Student: What chemical problem does this site on the Fusobacterium MerR family transcriptional regulator pose?

Tutor: It mixes oily and aromatic side chains with many glutamates and some lysines and arginines. A binder must cover the greasy parts without stranding charged groups away from water. All structures and binding effects here are computational predictions, with no experimental measurements behind them.

Student: The target is: MKKLYKIGDISKLYNISNDILRYYEKIGLLIPDVRGENGYRYYSESQLWKLNNIRSLRNLGVSLNEIIDFLNTRSIKKTKEMIKFQLKKIDENLRELLKLKEELELKKENIRYFEHFSDYEIPRIKYYPKRYILLKNGKFKDENEINLELKKLKRKSEEDNDFIFTESEIGTVIKLEEWEKGNYSDYIGTFIITNEIKENFLDEGEYLTYFFSGDYINLSKHYKKLKEFIRENNYRVCGNIIELYHIEMHITENKEEYVTEIQIPLEKK

The starting minibinder is: GVTAEEVDAFLAYARFTRAARELRERGRDRGRLERLERRVKALLEELAEGGDATEITRRITRLQQEVMRLLAQ

A model of the two together, with the target as the first chain:
Amino acid sequence: MKKLYKIGDISKLYNISNDILRYYEKIGLLIPDVRGENGYRYYSESQLWKLNNIRSLRNLGVSLNEIIDFLNTRSIKKTKEMIKFQLKKIDENLRELLKLKEELELKKENIRYFEHFSDYEIPRIKYYPKRYILLKNGKFKDENEINLELKKLKRKSEEDNDFIFTESEIGTVIKLEEWEKGNYSDYIGTFIITNEIKENFLDEGEYLTYFFSGDYINLSKHYKKLKEFIRENNYRVCGNIIELYHIEMHITENKEEYVTEIQIPLEKK
Amino acid sequence: GVTAEEVDAFLAYARFTRAARELRERGRDRGRLERLERRVKALLEELAEGGDATEITRRITRLQQEVMRLLAQ
């Protein structure tokens, strides 16, 4: 006599609901070996082994129809092919997890650096090489809309990768002519700095760099200070203005903890 | 406190790290990449020991640009 298991025993052992097991029966994927006098479903050891295969394949994203086909046409050859596929998917997942781990480590260090940062509100001149960007053109109503577009811009993240802390330097580009008029919200778009050669880039050259902490409500005050610095030091603004967001709403709800860097391209008069 | 120059060096290191990861995933230039990674690691150690952050940033940035050139091939 085969050793038999009740549906409830299997449900507990494999952490699978009775409803899912009934559905598997309905579609022909896993049919109980025996129905008792009381109408109970009983499963054999061979069907527990089949259930293990179903779970493994489902966890790797194999469709139920593909699983049915595999189980109905099993062979040593097809089993080897399925194992090779499983190993390949596991290797891909490991690479993605290692990538995520590295990005989290970089983000942790980034936060640590800015937690101890001391050079707020000090204008500096710094040279930057050409920096390639992924740019999304458009005007956005608020901070939430900008952040949504930046997430989309960072390449459509993998379907199940909902990790919200991304690693790239992110920002906005402000149109020079509107910035000159005091309109600090007329963006050309949002961007992410990339290591890939792209059609969009931030120009090589000298930039005024300036860090501030806190809410963006004081942005006008910062820009007025910078306009005076530029004039007093005999510089001319020669391109669109860049805002880089180092600490922002995804990291903290406390706006006093925000860290923003302004970069203004300059040339000597 | 952490200076703007030290932040710059860290950001350059982060850019290099991301570029190096992309090159590693391609499986080419392994030997050259390993040499570049060792040099950047040494520069980060110099930074931790109080080295010139501006000069360290320049050197890391040059090494990151070398990785970008290899990626473009």

The first step changes binder Asp8 to Leu, Ala19 to Glu and Glu22 to Leu. Asp8 forms a salt bridge with target Lys126, Ala19 touches target Asn195, and Glu22 lies near target Glu196. What happens?

Tutor: The variant is far less likely to bind, by the model, and has no reliable placement. Losing the salt bridge or adding an acid at position 19 could matter, but the replacements cannot be separated. The start remains the working design.

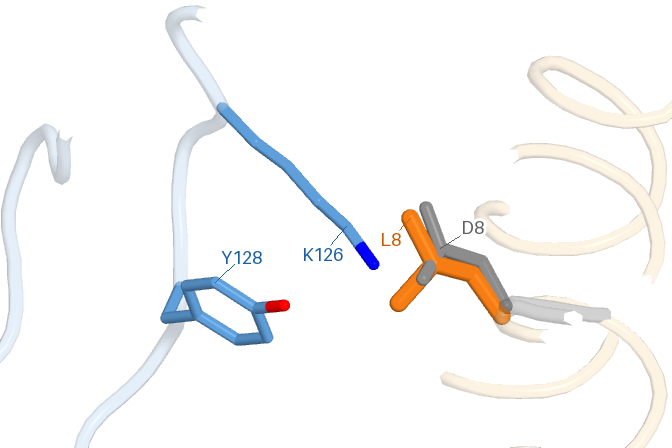
Asp8 to Leu near target Lys126 and Tyr128, overlaid on the earlier pose, with the old side chain gray, the new orange and target residues blue. Each close-up shows one of several predicted models, with close polar atoms joined by dashes; the text counts only contacts that most of the models share.

Student: What about binder Thr17 to Val and Leu44 to Lys? Thr17 rests against target Glu102 and Leu106, while Leu44 has no lasting contact.

Tutor: By the model, this version is more likely to bind, and it becomes the working design. Val17 keeps the same neighbours, and Lys44 forms a salt bridge with target Glu109. An oilier surface against Leu106 and the new charge pair may both contribute.

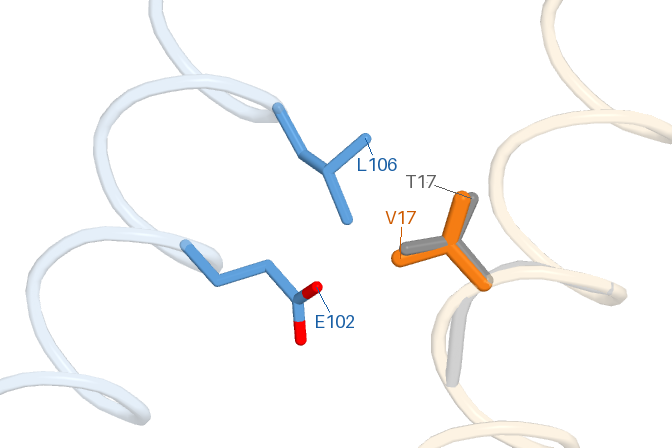
Thr17 to Val beside target Glu102 and Leu106.

Student: Next come binder Tyr13 to Asn and Arg21 to Ser. Tyr13 touches target Leu106; Arg21 lies along target Lys99 and pairs with Glu102 and Glu103.

Tutor: Binding becomes far less likely in the model, which finds no dependable arrangement, so both are dropped. Short polar side chains probably cannot replace the ring's cover or the arginine's reach and charge, though either loss might dominate.

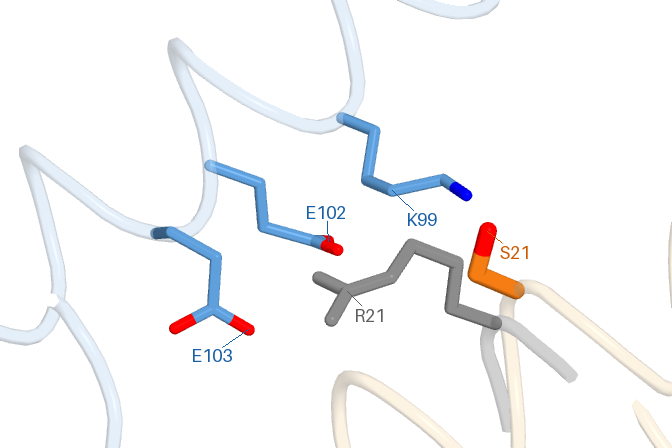
Arg21 to Ser, overlaid on the earlier pose, with target Lys99, Glu102 and Glu103.

Student: And binder Thr3 to Asp, Ala19 to Leu and Glu22 to Ser? Thr3 only grazes the target's Phe117 to Asp119 loop, Ala19 meets target Asn195, and Glu22 neighbours target Glu196.

Tutor: The model finds binding about as likely as before, and the working design stays. Asp3 remains peripheral, Leu19 still meets Asn195, and Ser22 has no steady partner. Removing the like-charge pairing brings no evident benefit in this combination.

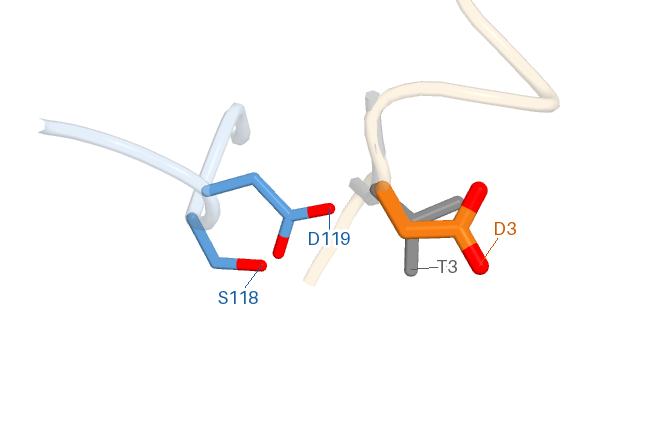
Thr3 to Asp near target Ser118 and Asp119.

Student: Suppose we change binder Val2 to Asn, Glu6 to Leu and Ala14 to Ile. Val2 contacts target Tyr113 and His116, and its backbone hydrogen-bonds to His116 and Ser118. Glu6 brushes target Tyr113, and Ala14 touches target Leu106.

Tutor: That variant is far less likely to bind, by the model, and is discarded. Leu6 meets Tyr113 and Ile14 adds target Asn110, but Asn2 shifts to target Asp119, giving up the original backbone bonds. Binder Thr3 picks up bonds to that loop, while binder Val7 loses Tyr113. The rearranged terminus presumably fits worse, though no single replacement can be blamed.

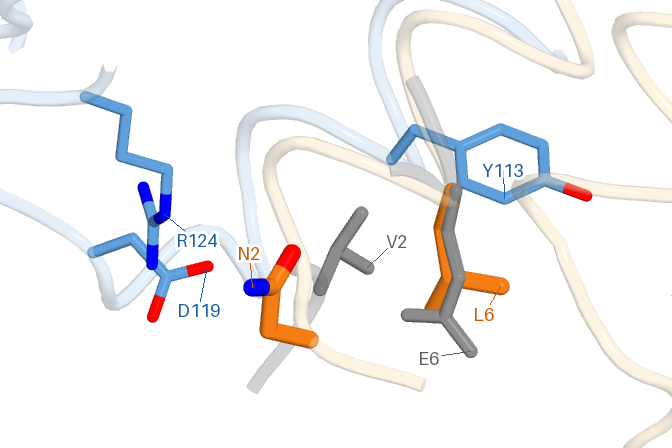
Val2 to Asn and Glu6 to Leu near target Tyr113, Asp119 and Arg124, with the old binder overlaid on the new pose.

Student: How about binder Arg15 to His, Val17 to Asn and Ala19 to Gln? On the target, Arg15 pairs with Glu169, Val17 contacts Glu102 and Leu106, and Ala19 touches Asn195.

Tutor: The model makes this one less likely to bind, so it is set aside. His15 loses the salt bridge, Asn17 hardly reaches Leu106, and Gln19 only skims Asn195. Losing both a charge pair and oily contact is a plausible cause.

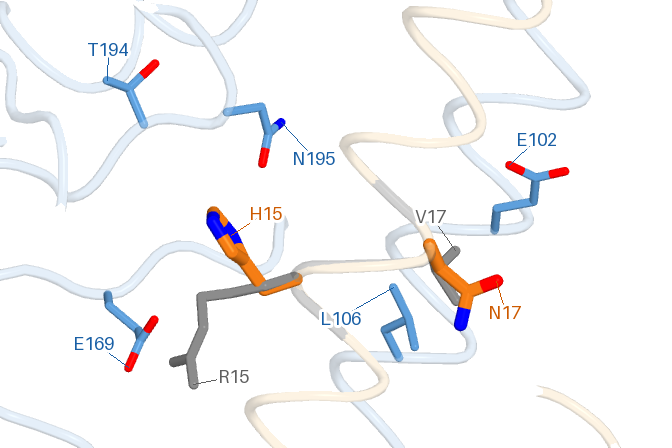
Arg15 to His and Val17 to Asn, with target Glu102, Leu106, Glu169, Thr194 and Asn195.

Student: What does binder Thr57 to Asp do? The threonine makes only glancing contact with target Lys126.

Tutor: It makes the design more likely to bind, by the model, and is carried forward. Asp57 forms a salt bridge with Lys126, and binder Gln65 now touches target Pro129. Since this is the only replacement, the gain belongs to it, probably through the complementary charge.

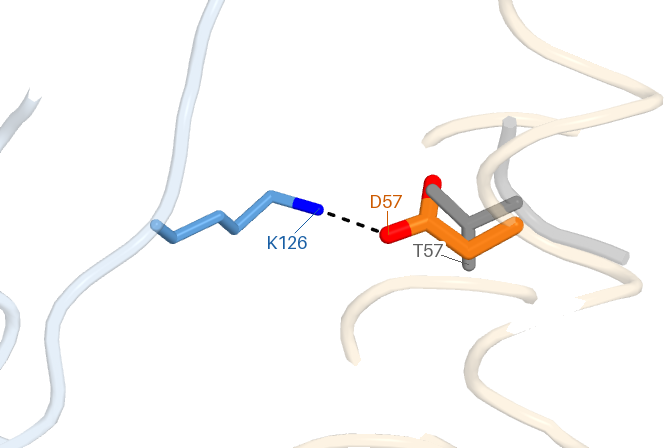
Thr57 to Asp beside target Lys126.

Student: Now take binder Glu22 to Leu, Gln65 to Leu and Met68 to Arg. Glu22 sits near target Glu196, Gln65 touches target Pro129, and Met68 contacts target Tyr132 and Asn195.

Tutor: Binding is more likely, by the model, and all three enter the working design. Leu22 lies against target Glu158 and Glu159, Leu65 covers Pro129, and Arg68 keeps Tyr132 while hydrogen-bonding to the backbone of target Lys130. Binder Arg26 also pairs with Glu158, and the backbone of binder Arg15 bonds to Asn195. The credit cannot be divided, but Leu22 also appeared in the first step, so it evidently does not prevent docking by itself.

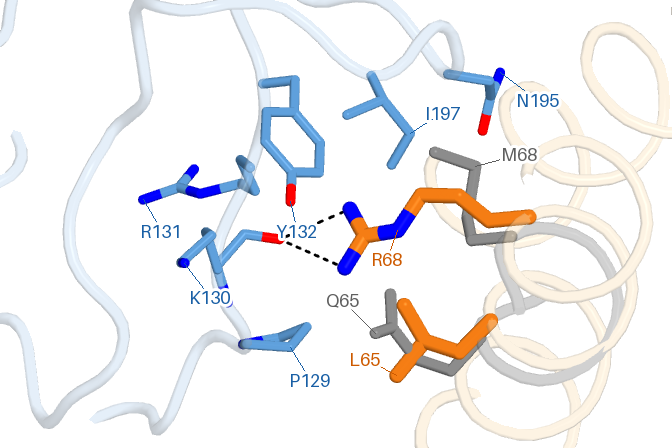
Met68 to Arg and Gln65 to Leu, with target Pro129, Lys130, Arg131, Tyr132, Asn195 and Ile197.

Student: Binder Thr61 also touches target Pro129. What follows from Thr61 to Tyr?

Tutor: The result is less likely to bind, by the model, so threonine stays. Tyr61 still touches Pro129, but binder Leu65 loses that contact and binder Phe10 loses target Leu106. The bulky ring may nudge the binder out of position.

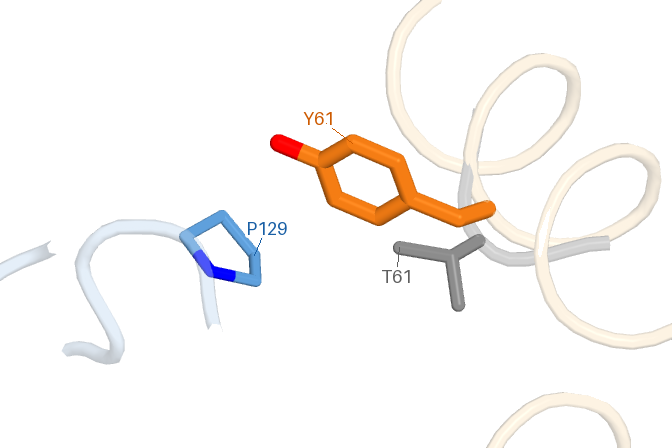
Thr61 to Tyr beside target Pro129.

Student: And binder Tyr13 to Gln alone, where the ring meets target Leu106?

Tutor: By the model, it is far less likely to bind, with no trustworthy pose, and tyrosine is retained. Both variants with an amide here fare badly, suggesting a need for the large ring. Its contact with Leu106 does not fully explain so large an effect.

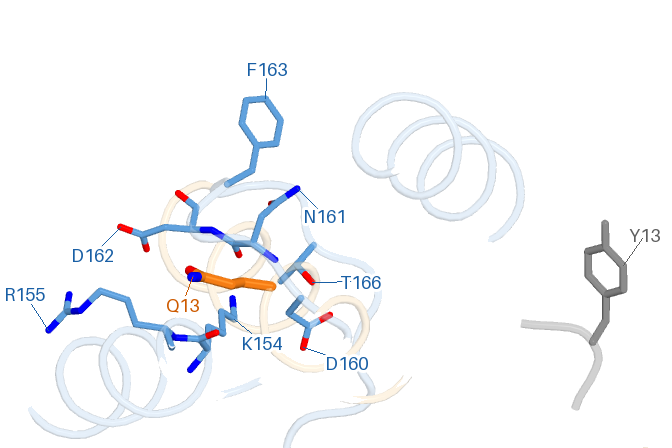
Tyr13 to Gln, overlaid on the earlier pose, with target Lys154, Arg155, Asp160, Asn161, Asp162, Phe163 and Thr166.

Student: What about binder Arg18 to Val? The arginine pairs with target Glu103, lies against Leu106 and Glu167, and hydrogen-bonds to the Glu167 backbone.

Tutor: Modelled binding becomes far less likely, and Arg18 is kept. Val18 only brushes target Leu106 and Asn195, and binder Arg26 loses its bridge to target Glu158. Arginine seems to suit this spot because its long stem supplies packing while its charged tip links separate parts of the target.

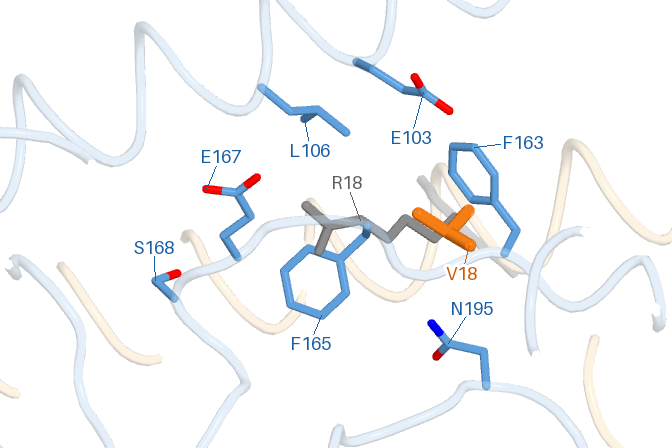
Arg18 to Val among target Glu103, Leu106, Phe163, Phe165, Glu167, Ser168 and Asn195.

Student: Consider binder Val7 to Tyr and Arg68 to Ser. Val7 nestles among target Tyr113, Phe114, Phe117 and Phe211; Arg68 contacts target Tyr132 and the Lys130 backbone.

Tutor: This pair leaves the design less likely to bind, by the model, and is not adopted. Tyr7 gains hydrogen bonds to target Asn110 and His246 but leaves Phe117, while Ser68 loses both of arginine's partners. Those losses may outweigh the new bonds, although tyrosine's own effect is unresolved.

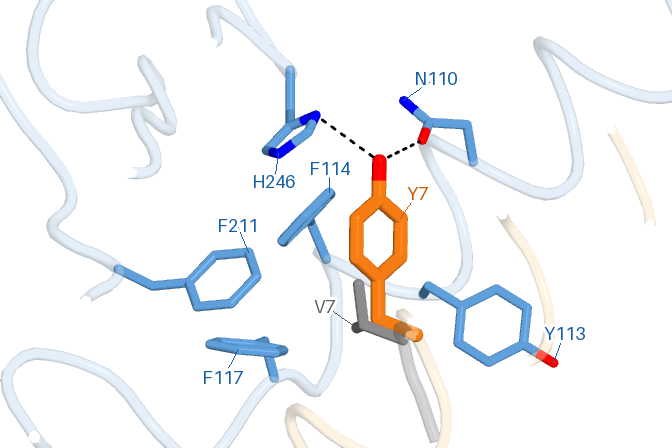
Val7 to Tyr among target Asn110, Tyr113, Phe114, Phe117, Phe211 and His246.

Student: Binder Leu11 lightly touches target Asn110, Glu169 and His246. How does Leu11 to Met fare?

Tutor: It is about equally likely to bind, by the model, so leucine remains. Methionine skims the same residues, and exchanging similar oily side chains at a loose contact probably changes little.

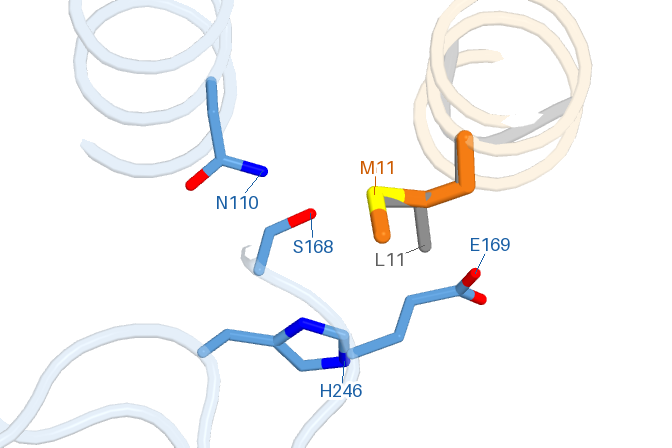
Leu11 to Met near target Asn110, Ser168, Glu169 and His246.

Student: What of binder Arg15 to Tyr, Asp57 to Tyr and Thr61 to Ile? Arg15 pairs with target Glu169 and bonds through its backbone to target Asn195. Asp57 pairs with target Lys126, and Thr61 touches target Pro129.

Tutor: The model rates the combination less likely to bind, and the working design stands. Tyr15 moves to target Ile193, Tyr57 leans on Lys126, and Ile61 stays at Pro129. Packing apparently fails to repay the lost salt bridges, even though binder Asp8 pairs with Lys126 again. The individual effects remain uncertain.

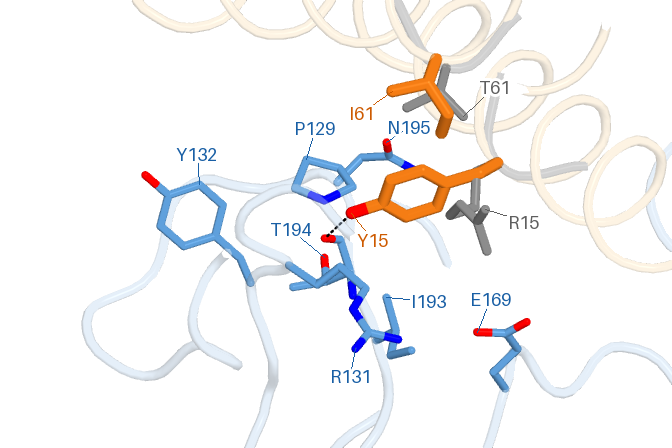
Arg15 to Tyr and Thr61 to Ile, with target Pro129, Arg131, Tyr132, Glu169, Ile193, Thr194 and Asn195.

Student: And binder Glu5 to Arg, Phe10 to Ile and Leu71 to Ile? On the target, Glu5 pairs with Arg124 but lies near Asp119. Phe10 spans Leu106, Glu109, Asn110 and Tyr113, and Leu71 grazes Asn195.

Tutor: The modelled likelihood of binding is essentially unchanged, so none is kept. Arg5 loses the salt bridge, Ile10 retains only Glu109 and Tyr113, and Ile71 still grazes Asn195. New contacts may compensate: binder Glu6 and Leu47 reach target Tyr113, and binder Ala72 reaches target Ile197.

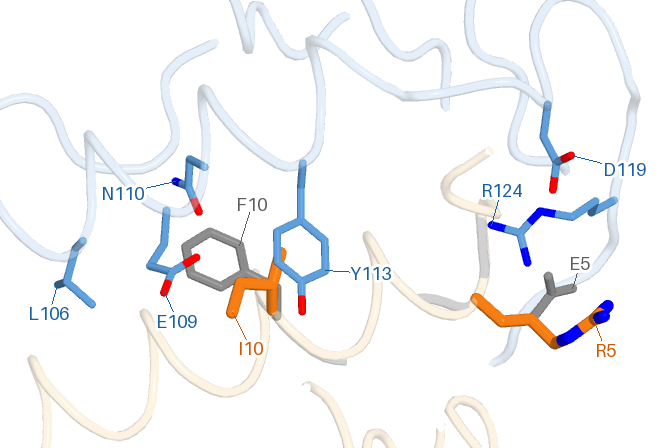
Phe10 to Ile and Glu5 to Arg, with target Leu106, Glu109, Asn110, Tyr113, Asp119 and Arg124.

Student: Which design comes out best overall?

Tutor: The one carrying Val17, Leu22, Lys44, Asp57, Leu65 and Arg68. By the model, it is far more likely to bind than the start, and its predicted interface is confident.

Its sequence is: GVTAEEVDAFLAYARFVRAARLLRERGRDRGRLERLERRVKALKEELAEGGDATEIDRRITRLQLEVRRLLAQ

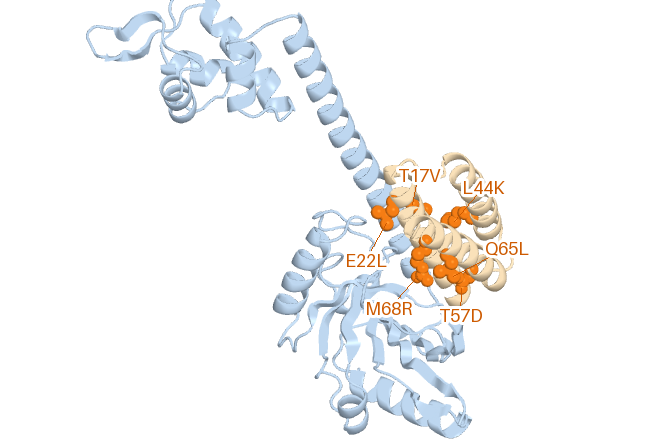
The final complex, with the target pale blue, the binder pale orange and side chains that differ from the start as orange spheres.

Student: So what does this target want from a binder?

Tutor: The predictions favor a first helix that covers the target's oily patches and answers its acids. The clearest cases, from single replacements, are binder Tyr13 by target Leu106, binder Arg18 reaching target Glu103 and Glu167, and binder Asp57 opposite target Lys126.

Grouped replacements give weaker support for positive binder side chains at 15, 21 and 44 facing target glutamates, nonpolar ones at 2, 7, 17, 22 and 65, and Arg68 reaching the target backbone. Binder positions 3 and 11 appear more tolerant.

The predictions disfavor amides at binder position 13, shortening the interface arginines, disturbing the terminal backbone bonds, placing a bulky ring at 61, and trading well-matched salt bridges for packing alone.